Scientist: The target is a DUF2383 domain-containing protein from Planctomycetota.

Target sequence: MNHQADIDTLNALLAAEYGSLVHRLAEAGAHVTWPAAGDHQIVQQMLRETQAHQAALAEAILRLRGAPRPPTYPTSVGGVHYLKLSFLMPQVIANVRNLVRLYEAARVVDKAAAQVVRRHLDDHRRHLTELERLHATLPRQAS

Starting minibinder: SKIEFKTSEEFLKNPEAIVKVLKALITGDFSEIKGPSQYQRGARWAVKYLSDEEYDKLLEEAKNS

Here is the predicted structure of the unmutated complex.
């Protein structure tokens, strides 16, 4: 009956996951030189997880009788091309921080969907903590 | 080669097409159905016209295929 607020919230999170800089790095390919060994491992895990997060959000929306909003067509023209990865890592960290903020603000009534949101929030928090520890000396990027 | 539906009646008679629409929305793989607007339209038709039991069965099939 009143699932629409949950559907809207989940669709906003889905859009944020799809548009994430980590997802765009996956599309840019394997020619990236990682500035720290831990960066490669963390970013690779986040890339594997972003597809799983998108699928879980879409499934939760469909279970609530909503329609997931698919991403608009190809995100490829974004122009994030081959900058040194050390320049990109502050932007990756800022993007993950924004995802944490969005997930923390999300209010979902349906219990199963709320569990999805909490699991994804925990995933992003774990990655943010490790990235911030590895890059404590990197300057923070202004939005 | 790609699937296209002009009416809800045509779509709802084809459970394989319904499963493909739901799977595409879960996986983000829109290669088998013409145009992304058909995915959202198909999902809305499935929600609107299928019984809850039939919708849940097809959704579970999409998740597992």
């Amino acid at each position: 009956m009143n699932h629409q607020a949950d559907i809207d919230t989940l669709n906003a999170l889905l859009a944020a996951e799809y548009g994430s800089l980590v997802h765009r790095l996956a599309e840019a390919g394997a020619h990236v030189t990682w500035p720290a060994a831990g960066d490669h491992q963390i970013v690779q895990q986040m890339l594997r997880e972003t597809q799983a997060h998108q699928a879980a959000l879409a499934e939760a929306i469909l279970r609530l009788r909503g329609a997931p909003r698919p991403p608009t067509y190809p995100t490829s023209v974004g122009g994030v091309h081959y900058l040194k990865l050390s320049f990109l890592m502050p932007q990756v960290i800022a993007n993950v921080r924004n995802l944490v903020r969005l997930y923390e603000a999300a209010r979902v009534v349906d219990k199963a969907a709320a569990q999805v949101v909490r699991r994804h929030l925990d995933d992003h928090r774990r990655h943010l903590t490790e990235l911030e520890r590895l890059h404590a000396t990197l300057p923070r990027q202004a939005s | 080669s790609k699937i296209e539906f002009k009416t809800s009646e045509e779509f709802l008679k084809n459970p394989e097409a319904i499963v493909k629409v739901l799977k595409a929305l879960i996986t983000g793989d829109f290669s088998e159905i013409k145009g992304p607007s058909q995915y959202q339209r198909g999902a809305r038709w499935a929600v609107k016209y299928l019984s809850d039991e039939e919708y849940d069965k097809l959704l579970e099939e999409a998740k597992n295929s």

Colleague: Every structure here, and every gain, loss or tie, is computed rather than measured.

Scientist: What does the binder edit D56E do?

Colleague: Predicted affinity is far lower. Asp56, in the binder's fourth helix, forms a salt bridge with target Arg65, whereas glutamate finds no steady partner. Binder Ile26 also loses contact with target Ala55. The charge is unchanged, so the extra methylene probably misplaces it.

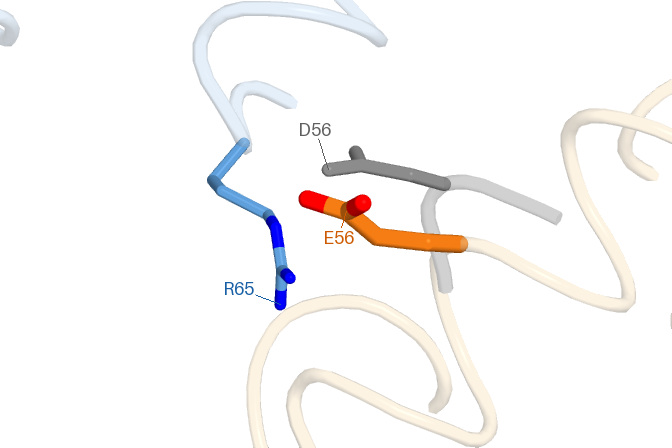
D56E beside target Arg65, with the old side chain gray, the new one orange and target residues blue. These views use one predicted model apiece and draw its polar contacts as dashes; the discussion ignores those that don't recur across predictions.

Scientist: And L59Y, in the same helix?

Colleague: By the model, this mutant is much less likely to bind. Binder Leu59 rests against target Leu62 and Arg63, and with tyrosine no reliable binding arrangement emerges. The ring may be too bulky for that space.

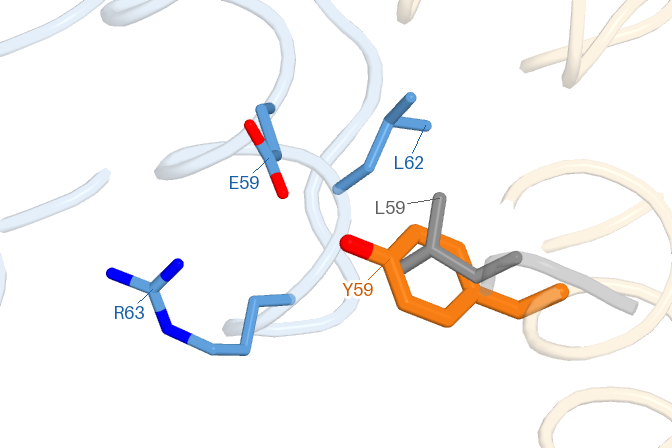
L59Y with target Glu59, Leu62 and Arg63.

Scientist: What about I26Y, in helix 2?

Colleague: It gives much lower predicted affinity. Binder Ile26 fits against target Ala55, Glu59 and Leu62, while the mutant's placement is uncertain. This face of the target helix seems to prefer a compact hydrocarbon to a large phenol.

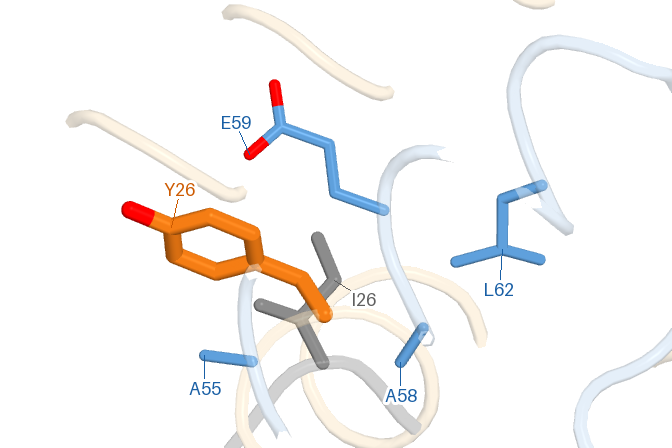
I26Y overlaid on the parent's pose, with target Ala55, Ala58, Glu59 and Leu62.

Scientist: How does the neighboring edit L25T fare?

Colleague: Binding is far less likely, the model says. Binder Leu25 makes nonpolar contact with target Leu62 and Pro68, and the mutant cannot be placed with confidence. Threonine is shorter and more polar, so it presumably covers that patch poorly.

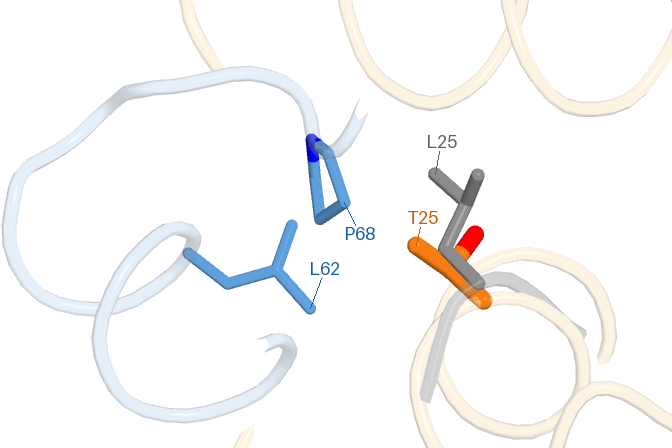
L25T with target Leu62 and Pro68.

Scientist: What happens with Y55E, in helix 4?

Colleague: Predicted affinity drops sharply. Binder Tyr55 lies against target Leu62 and Arg65 and hydrogen-bonds to the Leu62 backbone. The modelled complex becomes unreliable with glutamate, plausibly because it offers neither a ring nor a hydrogen-bond donor.

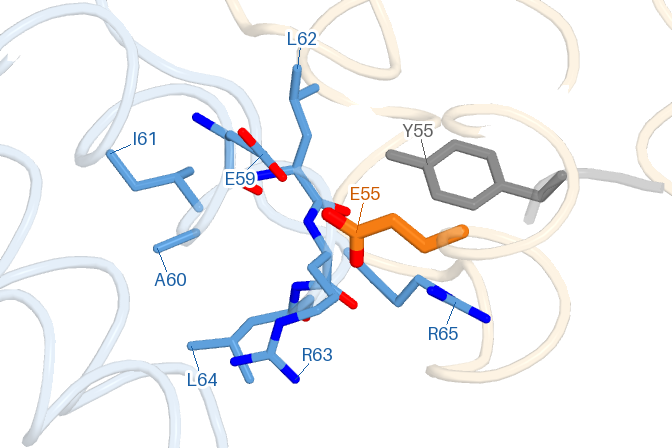
Y55E overlaid on the parent's pose, with target residues including Leu62 and Arg65.

Scientist: And L22E, in helix 2?

Colleague: The model makes it much less likely to bind. Binder Leu22 only grazes target Leu62, yet the mutant has no well-defined placement. That small contact hardly explains the loss, though a charge here might disturb the binder's own packing.

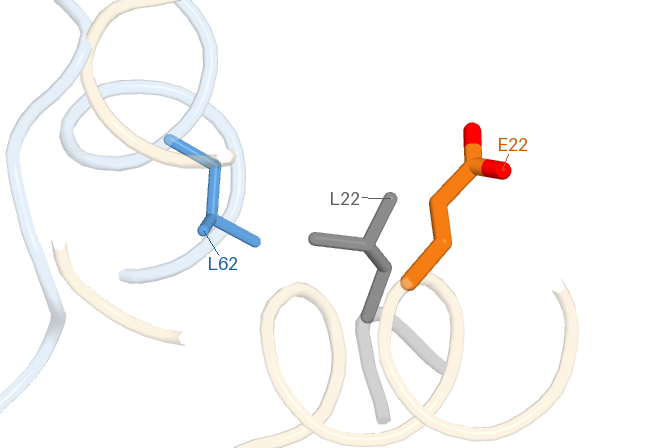
L22E overlaid on the parent's pose, with target Leu62.

Scientist: What does D52Q do, in helix 4?

Colleague: It lowers predicted affinity greatly. Binder Asp52 joins Asp56 in pairing with target Arg65, and with glutamine the docking is uncertain. A neutral amide cannot make a salt bridge, which suggests the arginine needs both acids.

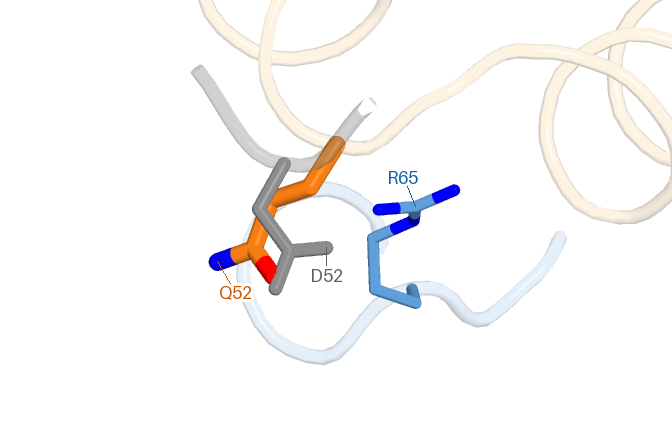
D52Q with target Arg65.

Scientist: How about T7S, in a loop?

Colleague: Predicted affinity is higher, and this mutant becomes the parent. Neither threonine nor serine touches the target steadily. Elsewhere, binder Leu22, Pro36 and Gln40 gain packing against target Leu62, Pro70 and Ala67, respectively. Any effect of removing the methyl group appears indirect, and the contacts don't reveal how it arises.

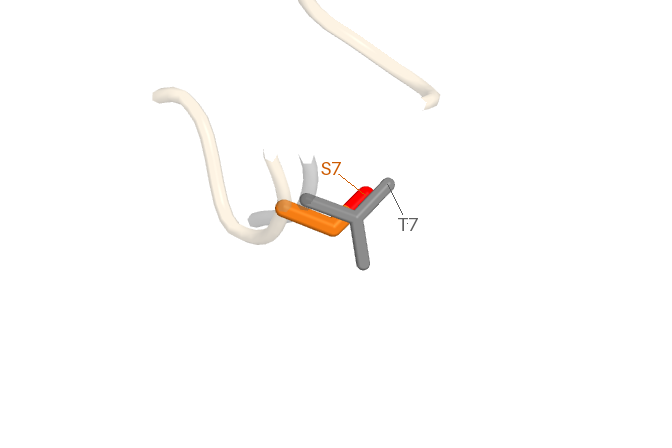
T7S, with no target residue near enough to draw.

Scientist: What comes of A43L, in helix 3?

Colleague: The mutant is more likely to bind, by the model, so the parent now carries T7S and A43L. Binder Ala43 touches only target Ala67, while leucine also reaches target Leu62, probably filling out the hydrophobic interface.

The binder shifts as well. Its Leu59 gains packing against target Arg63, and its Glu60 forms a salt bridge with that arginine while approaching the like-charged target Glu59. In exchange, binder Leu22, Leu25 and Pro36 lose their packing against target Leu62, Pro68 and Pro70, respectively.

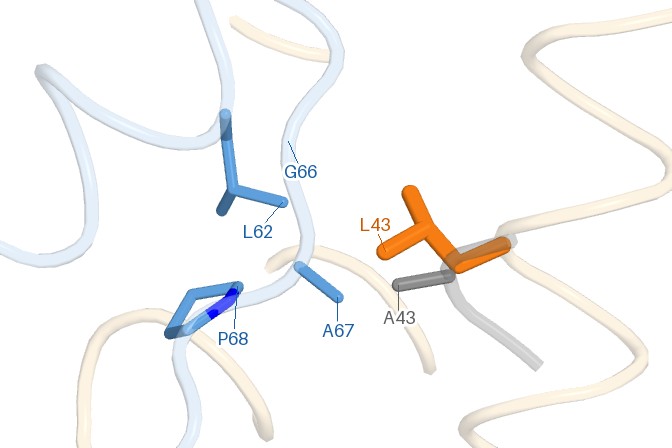
A43L with target Leu62, Gly66, Ala67 and Pro68.

Scientist: What does D56Y do to this parent?

Colleague: Predicted affinity is much lower. Tyrosine removes the charge that pairs binder Asp56 with target Arg65, and no dependable complex emerges. Taken with D56E, this suggests the position needs both a negative charge and a short reach.

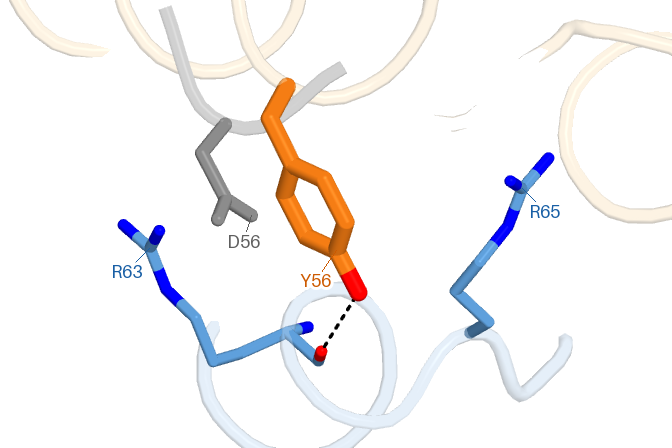
D56Y with target Arg63 and Arg65.

Scientist: And the loop edit N14D?

Colleague: Predicted affinity is about the same, so the parent stays. Neither asparagine nor aspartate makes lasting contact with the target, which may be why the added charge matters little.

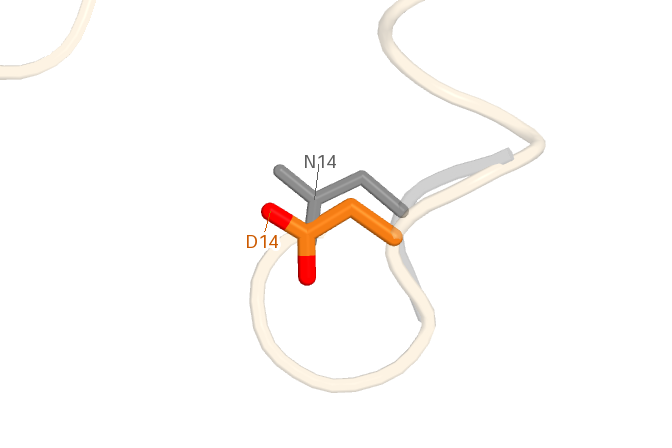
N14D, with no target residue close enough to show.

Scientist: What about E61I, in helix 4?

Colleague: The model finds it about as likely to bind, and the edit is not kept. Binder position 61 engages the target with neither side chain, so the extra hydrophobic surface apparently has nothing to cover.

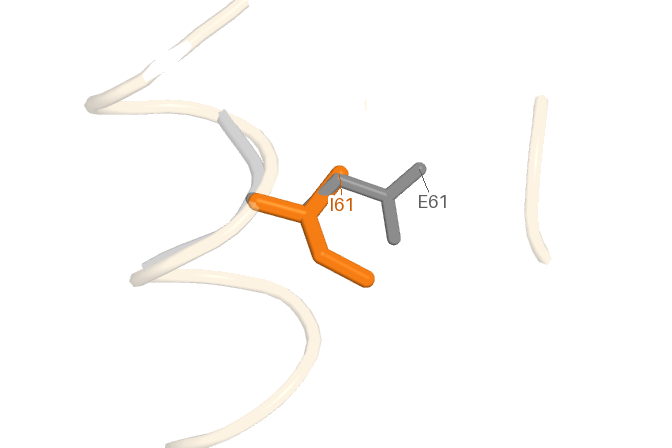
E61I, with no target residue within drawing range.

Scientist: How does L59P turn out?

Colleague: It is far less likely to bind, by the model. Binder Leu59 sits against target Leu62 and Arg63, whereas the proline mutant has no trustworthy placement. Proline lacks the backbone NH and may distort helix 4. Since tyrosine also fares badly, leucine's particular fit probably matters too.

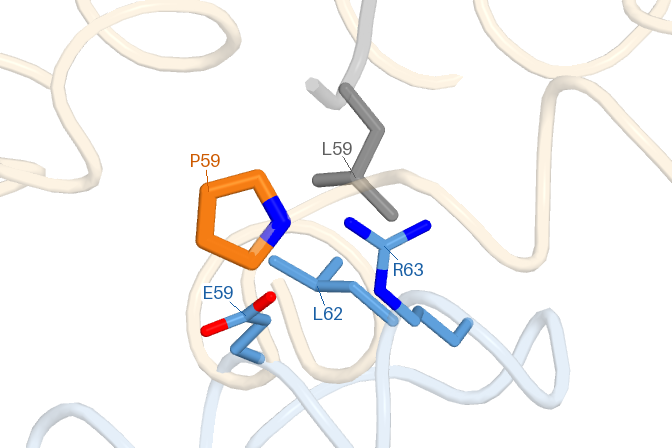
L59P overlaid on the parent's pose, with target Glu59, Leu62 and Arg63.

Scientist: And Y55R?

Colleague: Computed affinity is far lower, and the mutant's position on the target is unclear. The edit removes the ring that meets target Leu62 and Arg65, and could put a positive charge beside the latter. With both glutamate and arginine disfavored, tyrosine's combination of packing and a hydrogen bond to the target backbone looks hard to replace.

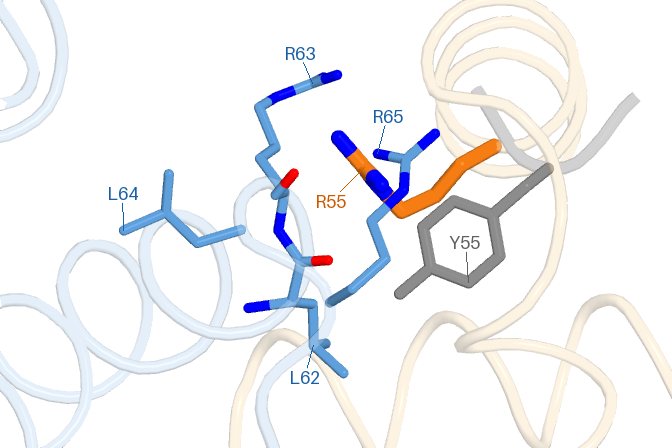
Y55R overlaid on the parent's pose, with target Leu62, Arg63, Leu64 and Arg65.

Scientist: What is the effect of L25Q?

Colleague: Predicted affinity falls steeply. In this parent, binder Leu25 touches only target Leu62, while glutamine reaches Ala58, Leu62 and Pro68. Binder Phe30 and Pro36 pick up target Pro74 and Tyr73, respectively, but binder Val47 loses target Arg65. The wider contact doesn't explain the drop. As with threonine, the likely cost is placing a polar group against a nonpolar patch.

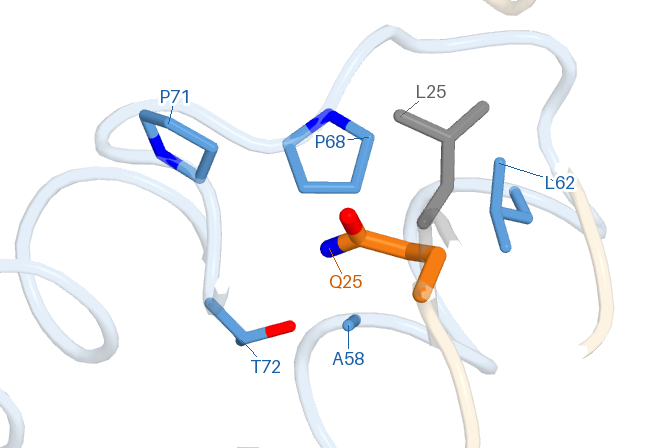
L25Q with target Ala58, Leu62, Pro68, Pro71 and Thr72.

Scientist: What about F30Y, in a loop?

Colleague: There is little change in predicted affinity, and the parent is retained. Binder Phe30 has no steady target contact in this parent, and tyrosine merely brushes target Pro70. The added hydroxyl seems to find no useful partner.

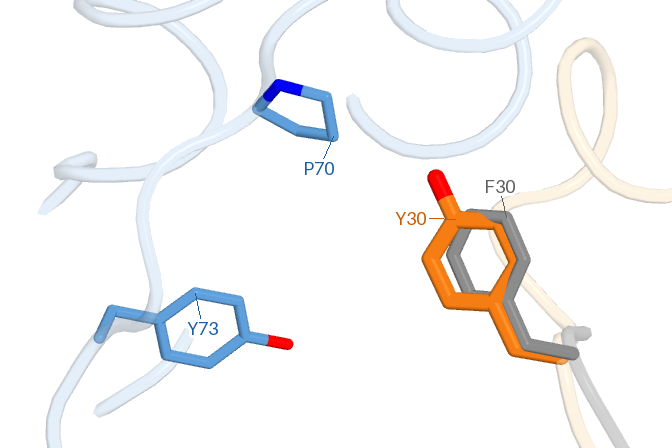
F30Y with target Pro70 and Tyr73.

Scientist: And E60Q, in helix 4?

Colleague: Binding is about equally likely in the model, so the edit is not carried forward. Glutamine makes no steady contact, giving up binder Glu60's salt bridge to target Arg63 along with its unfavorable closeness to target Glu59. Binder Lys63 also no longer sits near the like-charged target Arg63. The lost attraction and relieved repulsion may roughly cancel.

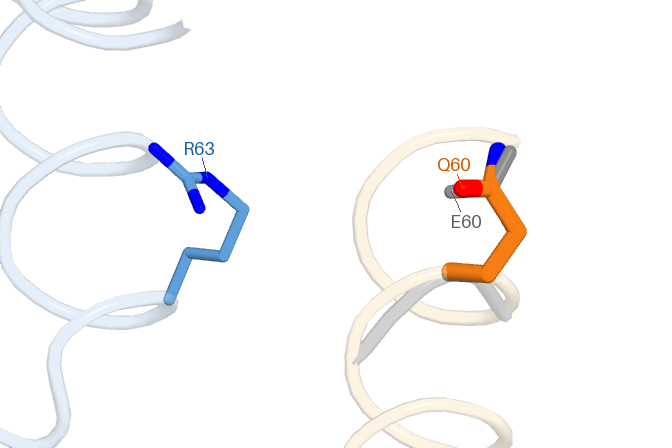
E60Q with target Arg63.

Scientist: Which design is best overall?

Colleague: The one carrying T7S and A43L, whose predicted affinity is far higher than the starting design's and whose interface is modelled with confidence.

Final sequence: SKIEFKSSEEFLKNPEAIVKVLKALITGDFSEIKGPSQYQRGLRWAVKYLSDEEYDKLLEEAKNS

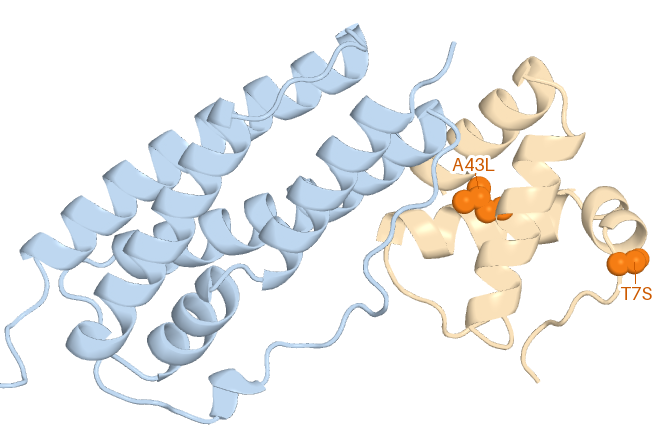
The final complex, with the target pale blue, the binder pale orange and the side chains changed by T7S and A43L as orange spheres.

Scientist: What does this target want from a binder?

Colleague: The predictions favor a nonpolar cluster around target Leu62 and paired acids at target Arg65. Binder Leu25, Ile26, Leu43 and Leu59 supply the cluster with medium-sized aliphatic side chains, and leucine is preferred to alanine at position 43. Binder Asp52 and Asp56 supply the short acids, with Val47 resting against the same arginine. Binder Tyr55 links the two sites through its ring and its hydrogen bond to the target backbone. Serine is favored at binder position 7, for unclear reasons.

On the binder, the predictions argue against polar residues at 25, glutamate at 22, tyrosine at 26 or 59, proline at 59, a charged residue at 55, neutralizing either aspartate and lengthening Asp56. The edits at binder positions 14, 30, 60 and 61 are tolerated but bring no predicted gain.